Designing a minibinder against an ASCH domain protein

The starting design is a helical minibinder of 68 residues, set against an ASCH domain-containing protein from Chloroflexota. All structures and binding outcomes here are computed, not measured.

Target: MSRTKVLWVREPALQAILSGRKRVEVRVGYPNIRRLQRGDVLLLNERYPYRIRDIRVYPSHEALLAHEDPHTIAPHLRPEEVLPALRALYPPEKEALGVYALEIEPIEPSTNSQTDEATQ

Starting design: SEEEEAAEFREMEREFREAERALYRRIAAARAAGASEEELEEDDELASPTTLEQMYEQFLLDFILFRR

In silico complex, binder last:
């Protein structure tokens, strides 16, 4: 059974998600993150529903970036800039919670009729 | 420049205050729907001090990851 959870991101991160360039959100394993499951809906900034397509957990940010494409996480940074940025805020004790790669996908509006009404 | 970075940081803080207000509205709505204080403190999303700390941490990360 899927659940809906509110998650906030900064506006530039939101725009990267909405454009389709950012497809992976990185978090540490606080309880609200650890309880997320594939199929859950993240209601980004209370407005934009995204389904969790997959959740991948790593023991460190280095391990995460050995397996994830940094372009899908922070598409306007150079790849070599992403690891230092992630590590700037997360000491080893926070990495010990687990480093979560939340792969998300947009939830299409219920029908094209709503889109047709808005655009026509 | 230092001025541009400071302006970006202030914008991040403005966004955080918007998110904070939204959290308090959700808490108020939960109280109006009958949630007890104990239920609110145990809710992963609505436990105010911890949730706000984690949100600010994420906004700082996004500030670094998505700087202009």
């Amino acid at each position: 059974m899927s659940r809906t959870k509110v998650l906030w991101v900064r506006e530039p991160a939101l725009q990267a998600i909405l454009s389709g360039r950012k497809r992976v959100e990185v978090r540490v394993g606080y309880p609200n993150i650890r309880r997320l499951q594939r199929g859950d809906v993240l209601l980004l900034n209370e407005r934009y529903p995204y389904r969790i397509r997959d959740i991948r957990v790593y023991p460190s940010h280095e391990a995460l970036l050995a397996h994830e494409d940094p372009h899908t996480i922070a598409p306007h940074l150079r790849p070599e800039e992403v690891l230092p940025a992630l590590r700037a805020l997360y000491p080893p004790e926070k990495e010990a919670l687990g480093v979560y790669a939340l792969e998300i996908e947009p939830i299409e509006p219920s029908t094209n009729s709503q889109t047709d009404e808005a655009t026509q | 420049s230092e001025e541009e970075e400071a302006a970006e940081f202030r914008e991040m803080e403005r966004e955080f205050r918007e998110a904070e207000r939204a959290l308090y509205r959700r808490i108020a709505a939960a109280r109006a729907a009958g949630a007890s204080e104990e239920e609110l403190e145990e809710d992963d999303e609505l436990a105010s001090p911890t949730t706000l700390e984690q949100m600010y941490e994420q906004f700082l990360l996004d500030f670094i990851l998505f700087r202009r």

The binder's first helix lies over target Trp8 and pairs Glu8 and Glu15 with target Arg10. In a binder loop, Asp44 and Glu45 meet target Arg35 and Lys5. The third helix lays hydrophobic side chains along the target, interspersed with polar contacts.

True or false: F59Y with R67L would cost the binder some predicted binding.

Result: True, binding is predicted to fall. Binder Phe59 rests against target Trp8, Val9 and Arg10, whereas tyrosine keeps only Arg10. Its hydroxyl may suit this spot poorly, but the second change, which ends a glancing contact with target Leu77, could contribute.

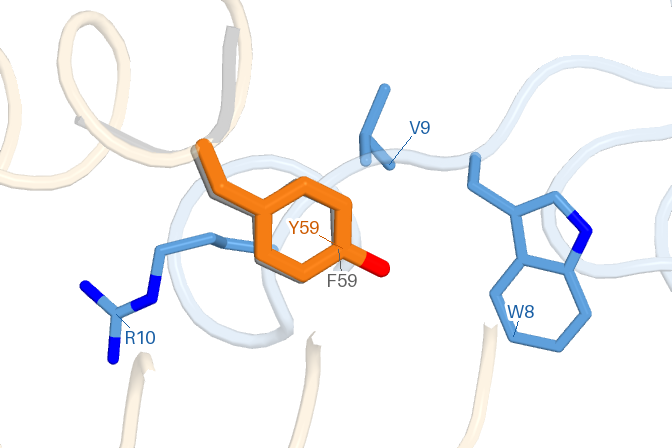
F59Y beside target Trp8, Val9 and Arg10, with the old side chain gray, the new one orange and target residues blue. The close-ups each come from a single predicted structure, whose polar contacts are dashed; the text follows the consensus of the predictions, so the two can differ.

Briefly, what is the expected effect of L65E on binding?

Result: It is expected to diminish binding greatly. Binder Leu65 sits against target Ala74 and Leu86, and the mutant cannot be placed reliably. A charge is probably costly on this nonpolar patch.

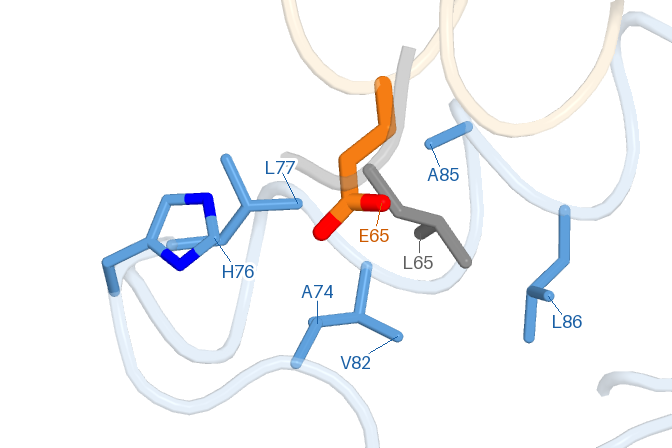
L65E laid onto the earlier pose, near target Ala74, Ala85 and Leu86.

Classify the effect of E45D with Q58N on predicted affinity: enhancing, neutral or detrimental?

Result: Enhancing, and this mutant becomes the running best. Both side chains shorten by one carbon. Binder Asp45 keeps the salt bridge to target Lys5 but loses a hydrogen bond to the Val6 backbone. Binder Asn58 still holds target Arg27 and trades a hydrogen bond to Glu25 for one to the Trp8 backbone. Neither change can be credited alone.

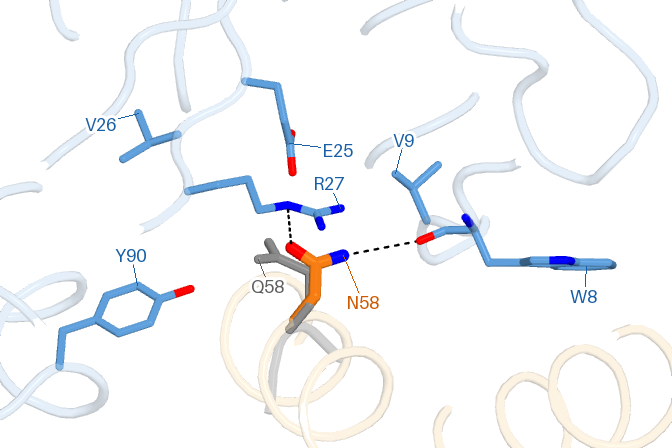
Q58N among target Trp8, Glu25 and Arg27.

Is modelled binding lower or higher after M12E with E57R?

Result: Much lower, with no dependable bound structure. Binder Met12 leans on target Arg10, while binder Glu57 hydrogen-bonds to target Tyr30 and pairs with Lys94. Arginine plausibly repels that lysine, though losing the methionine may also matter.

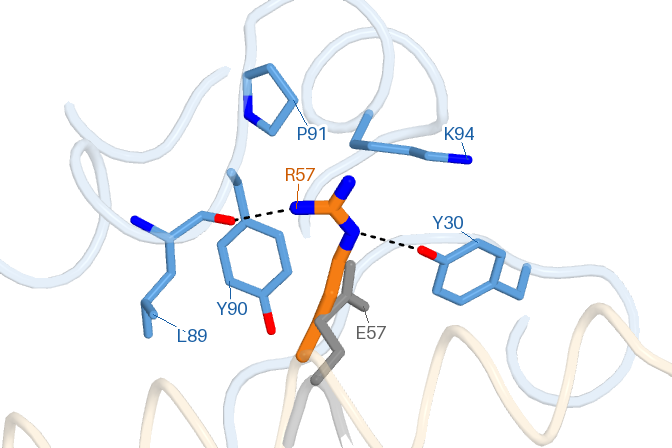
E57R near target Tyr30, Tyr90 and Lys94.

What happens to binding if we go with E15R?

Result: It is predicted to get far weaker, and the binder's placement becomes uncertain. Binder Glu15 forms a salt bridge with target Arg10 and a hydrogen bond to the backbone of target Glu11. Reversing its charge likely turns attraction into repulsion.

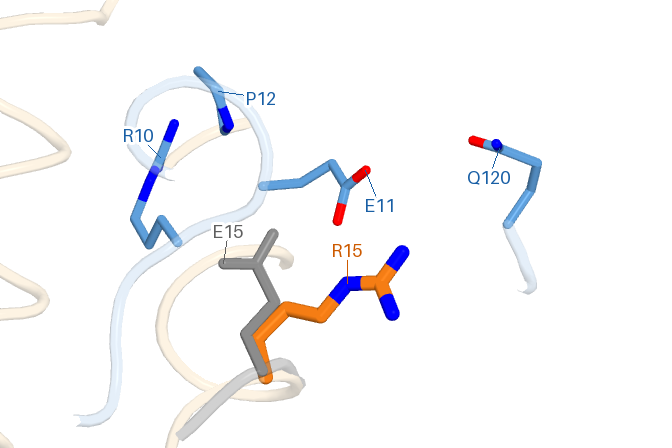
E15R beside target Arg10, Glu11 and Pro12.

True or false: F59L would weaken predicted binding.

Result: False; predicted binding rises, and the change joins the running best. Binder Leu59 keeps target Val9 and Arg10 while releasing Trp8, and binder Asp44 gains a backbone hydrogen bond to target Asn32. The smaller hydrophobic side chain may let the binder settle more comfortably.

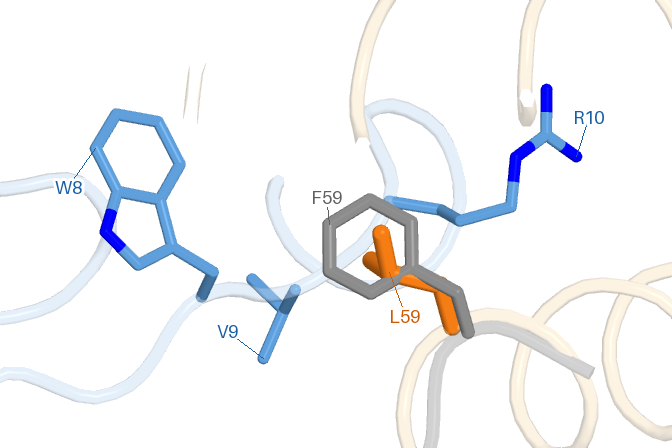
F59L against target Trp8, Val9 and Arg10.

What effect should we expect from D44E with L60R?

Result: Essentially no effect on binding is expected, so neither is kept. Binder Glu44 preserves the salt bridge to target Arg35 and adds packing against it and Pro31. Binder Arg60 touches target Leu89 as leucine does, perhaps through its hydrocarbon stem.

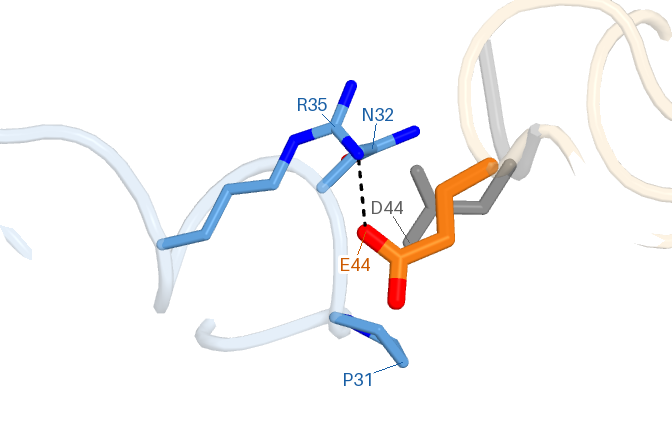
D44E beside target Pro31, Asn32 and Arg35.

Is E15G with R26L enhancing, neutral or detrimental for computed affinity?

Result: Strongly detrimental, leaving no convincing arrangement of the complex. The changes remove the charges that pair binder Glu15 with target Arg10 and binder Arg26 with target Glu46. Glycine may also loosen the helix, and these effects cannot be separated.

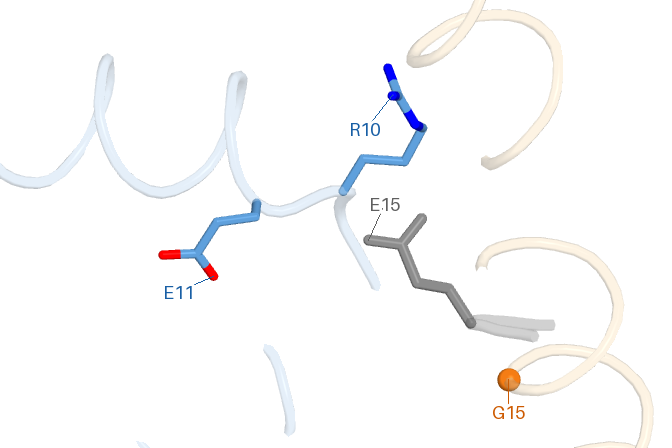
E15G near target Arg10 and Glu11.

Is predicted binding lower or higher after E15D with D44E?

Result: Lower. Binder Asp15 retains the salt bridge to target Arg10 but loses the packing there and the hydrogen bond to target Glu11. Binder Glu44 still pairs with target Arg35 and appears in the earlier neutral mutant, so aspartate's shorter reach is the likelier cause.

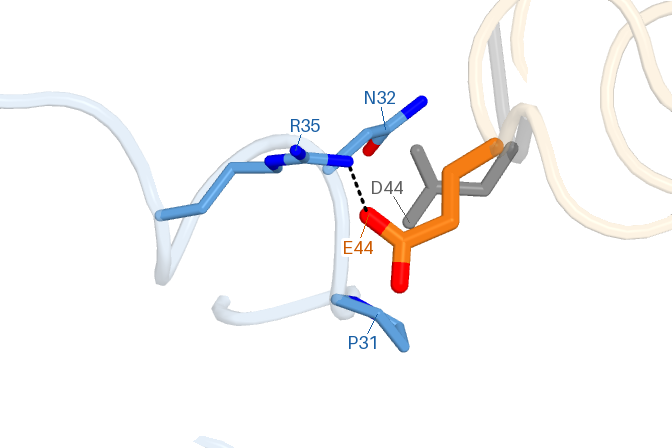
D44E with target Pro31, Asn32 and Arg35.

What happens to binding with L59V and L61W?

Result: It gets much weaker in the prediction. Binder Val59 loses target Val9, while binder Trp61 adds target Val26 and Leu89 to its contacts with Leu86 and Tyr90. Valine may be too short or tryptophan too bulky; touching more residues does not ensure a better fit.

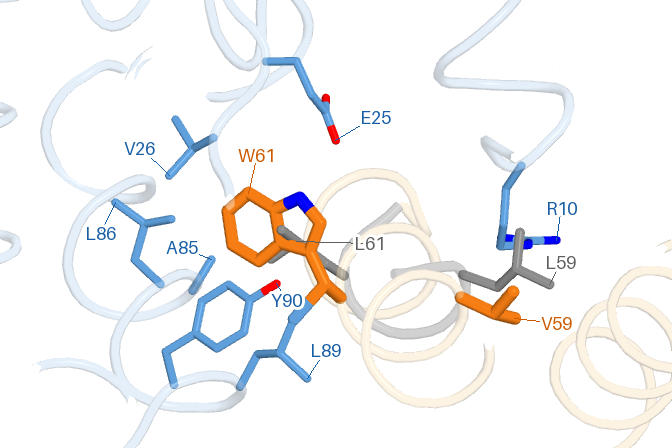
L61W and L59V among target Arg10, Val26, Leu86, Leu89 and Tyr90.

True or false: T50V would cost some modelled binding.

Result: False; modelled binding stays about the same, and the change is not kept. Neither threonine nor valine at this third-helix position makes lasting contact with the target, which probably explains the indifference.

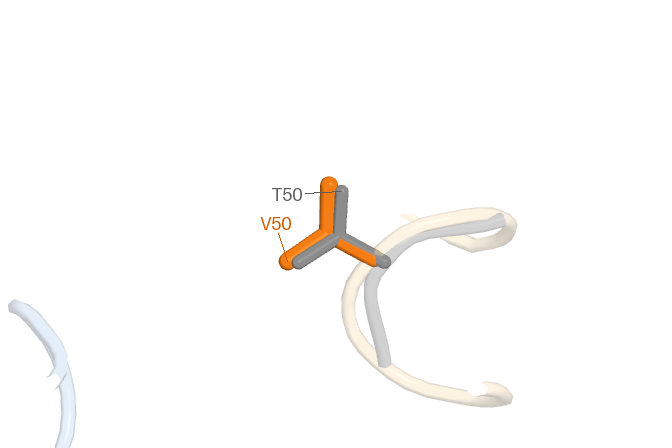
T50V, with no target residue close enough to be drawn.

In short, what is the expected effect of D44P with M55E?

Result: They are expected to enhance binding, and both enter the running best. Binder Pro44 nestles against target Pro31, Asn32 and Arg35, while binder Asp43 takes over the salt bridge to Arg35. Proline may also stiffen the loop. Binder residue 55 only grazes target Trp8 before and after, but its contribution cannot be excluded.

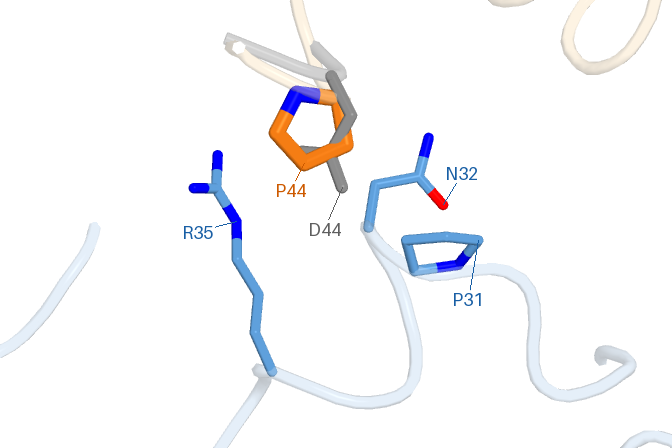
D44P against target Pro31, Asn32 and Arg35.

Classify E15D alone for predicted affinity: enhancing, neutral or detrimental?

Result: Strongly detrimental. Binder Asp15 again keeps the salt bridge to target Arg10 without the packing or the backbone hydrogen bond. Binder Glu11 also replaces binder Glu8 as a partner of that arginine. Charge alone seems insufficient without glutamate's length.

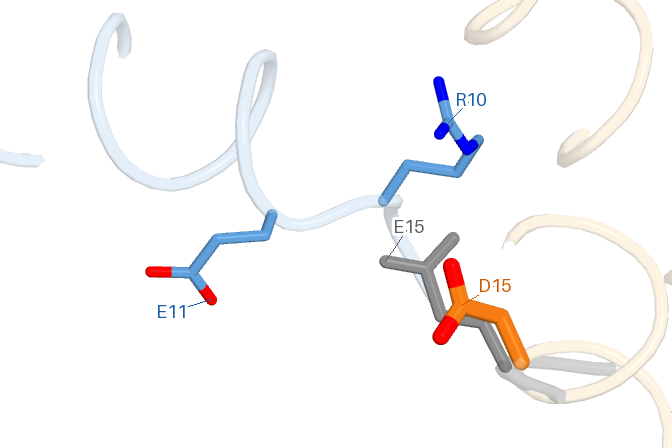
E15D beside target Arg10 and Glu11.

Is computed binding lower or higher after L59F?

Result: Lower, in agreement with the earlier gain from leucine. Both side chains now touch target Trp8, Val9 and Arg10, so the local contacts do not explain the difference. Binder Pro44 loses its backbone hydrogen bond to target Asn32, suggesting that the ring shifts how the binder sits.

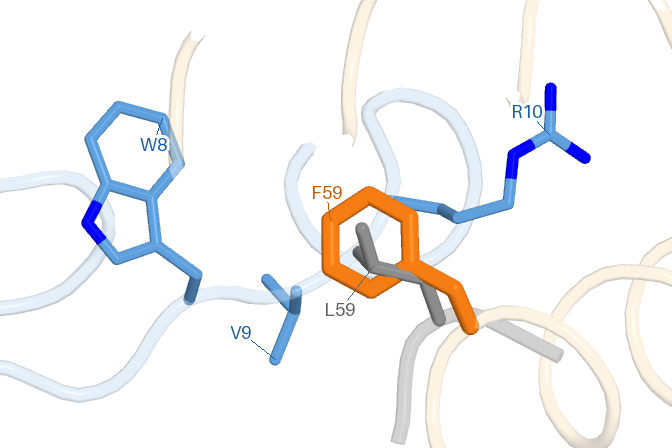
L59F against target Trp8, Val9 and Arg10.

What happens to binding if we choose E15R with L60N?

Result: It is predicted to weaken sharply, and no trustworthy docking emerges. Arginine again replaces the acid facing target Arg10, which could account for the loss. The effect of putting polar asparagine beside target Leu89 remains unresolved.

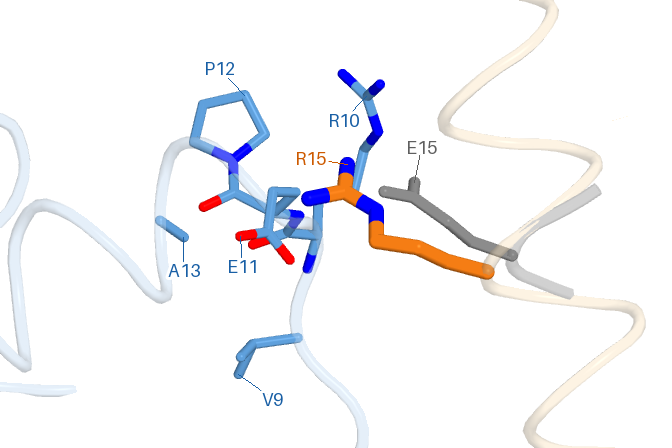
E15R laid onto the earlier pose, near target Arg10 and Glu11.

True or false: E11P with E57K would reduce predicted binding.

Result: True, by a large margin, and the bound position is left in doubt. Binder Glu11 only brushes target Arg10, but proline can disrupt its helix. Binder Lys57 would put a positive charge by target Lys94. Either change could be responsible.

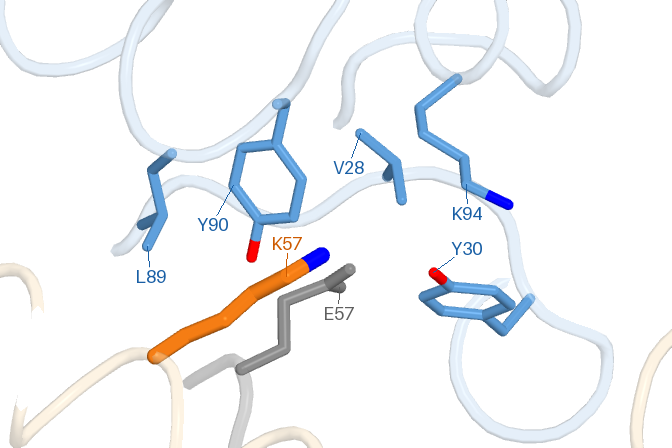
E57K near target Tyr30, Tyr90 and Lys94.

The overall best design carries D44P, E45D, M55E, Q58N and F59L. It is predicted to bind far better than the start, with a confidently modelled interface.

Final design: SEEEEAAEFREMEREFREAERALYRRIAAARAAGASEEELEEDPDLASPTTLEQEYENLLLDFILFRR

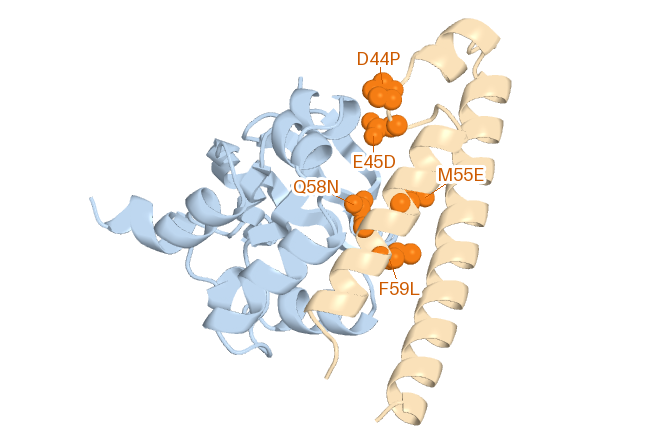
The final complex, with the target pale blue, the binder pale orange and side chains that differ from the start as orange spheres.

The predictions favor a binder that surrounds target Arg10 with acidic side chains, most clearly glutamate at binder position 15, where both charge and reach appear to matter. On the binder's third helix they favor leucine over phenylalanine at 59, and leucine over an acid at 65. Keeping binder Glu57 opposite target Lys94 and binder Leu61 against target Leu86 and Tyr90 also looks prudent, although that evidence comes from paired changes. Binder Asp45 with Asn58, and Pro44 with Glu55, are likewise favored as pairs.

The predictions argue against shortening or reversing the acid at binder position 15, an aromatic ring at 59 and a negative charge at 65. Less certainly, they discourage a positive charge at 57, extra bulk at 61, and glycine or proline within the first helix.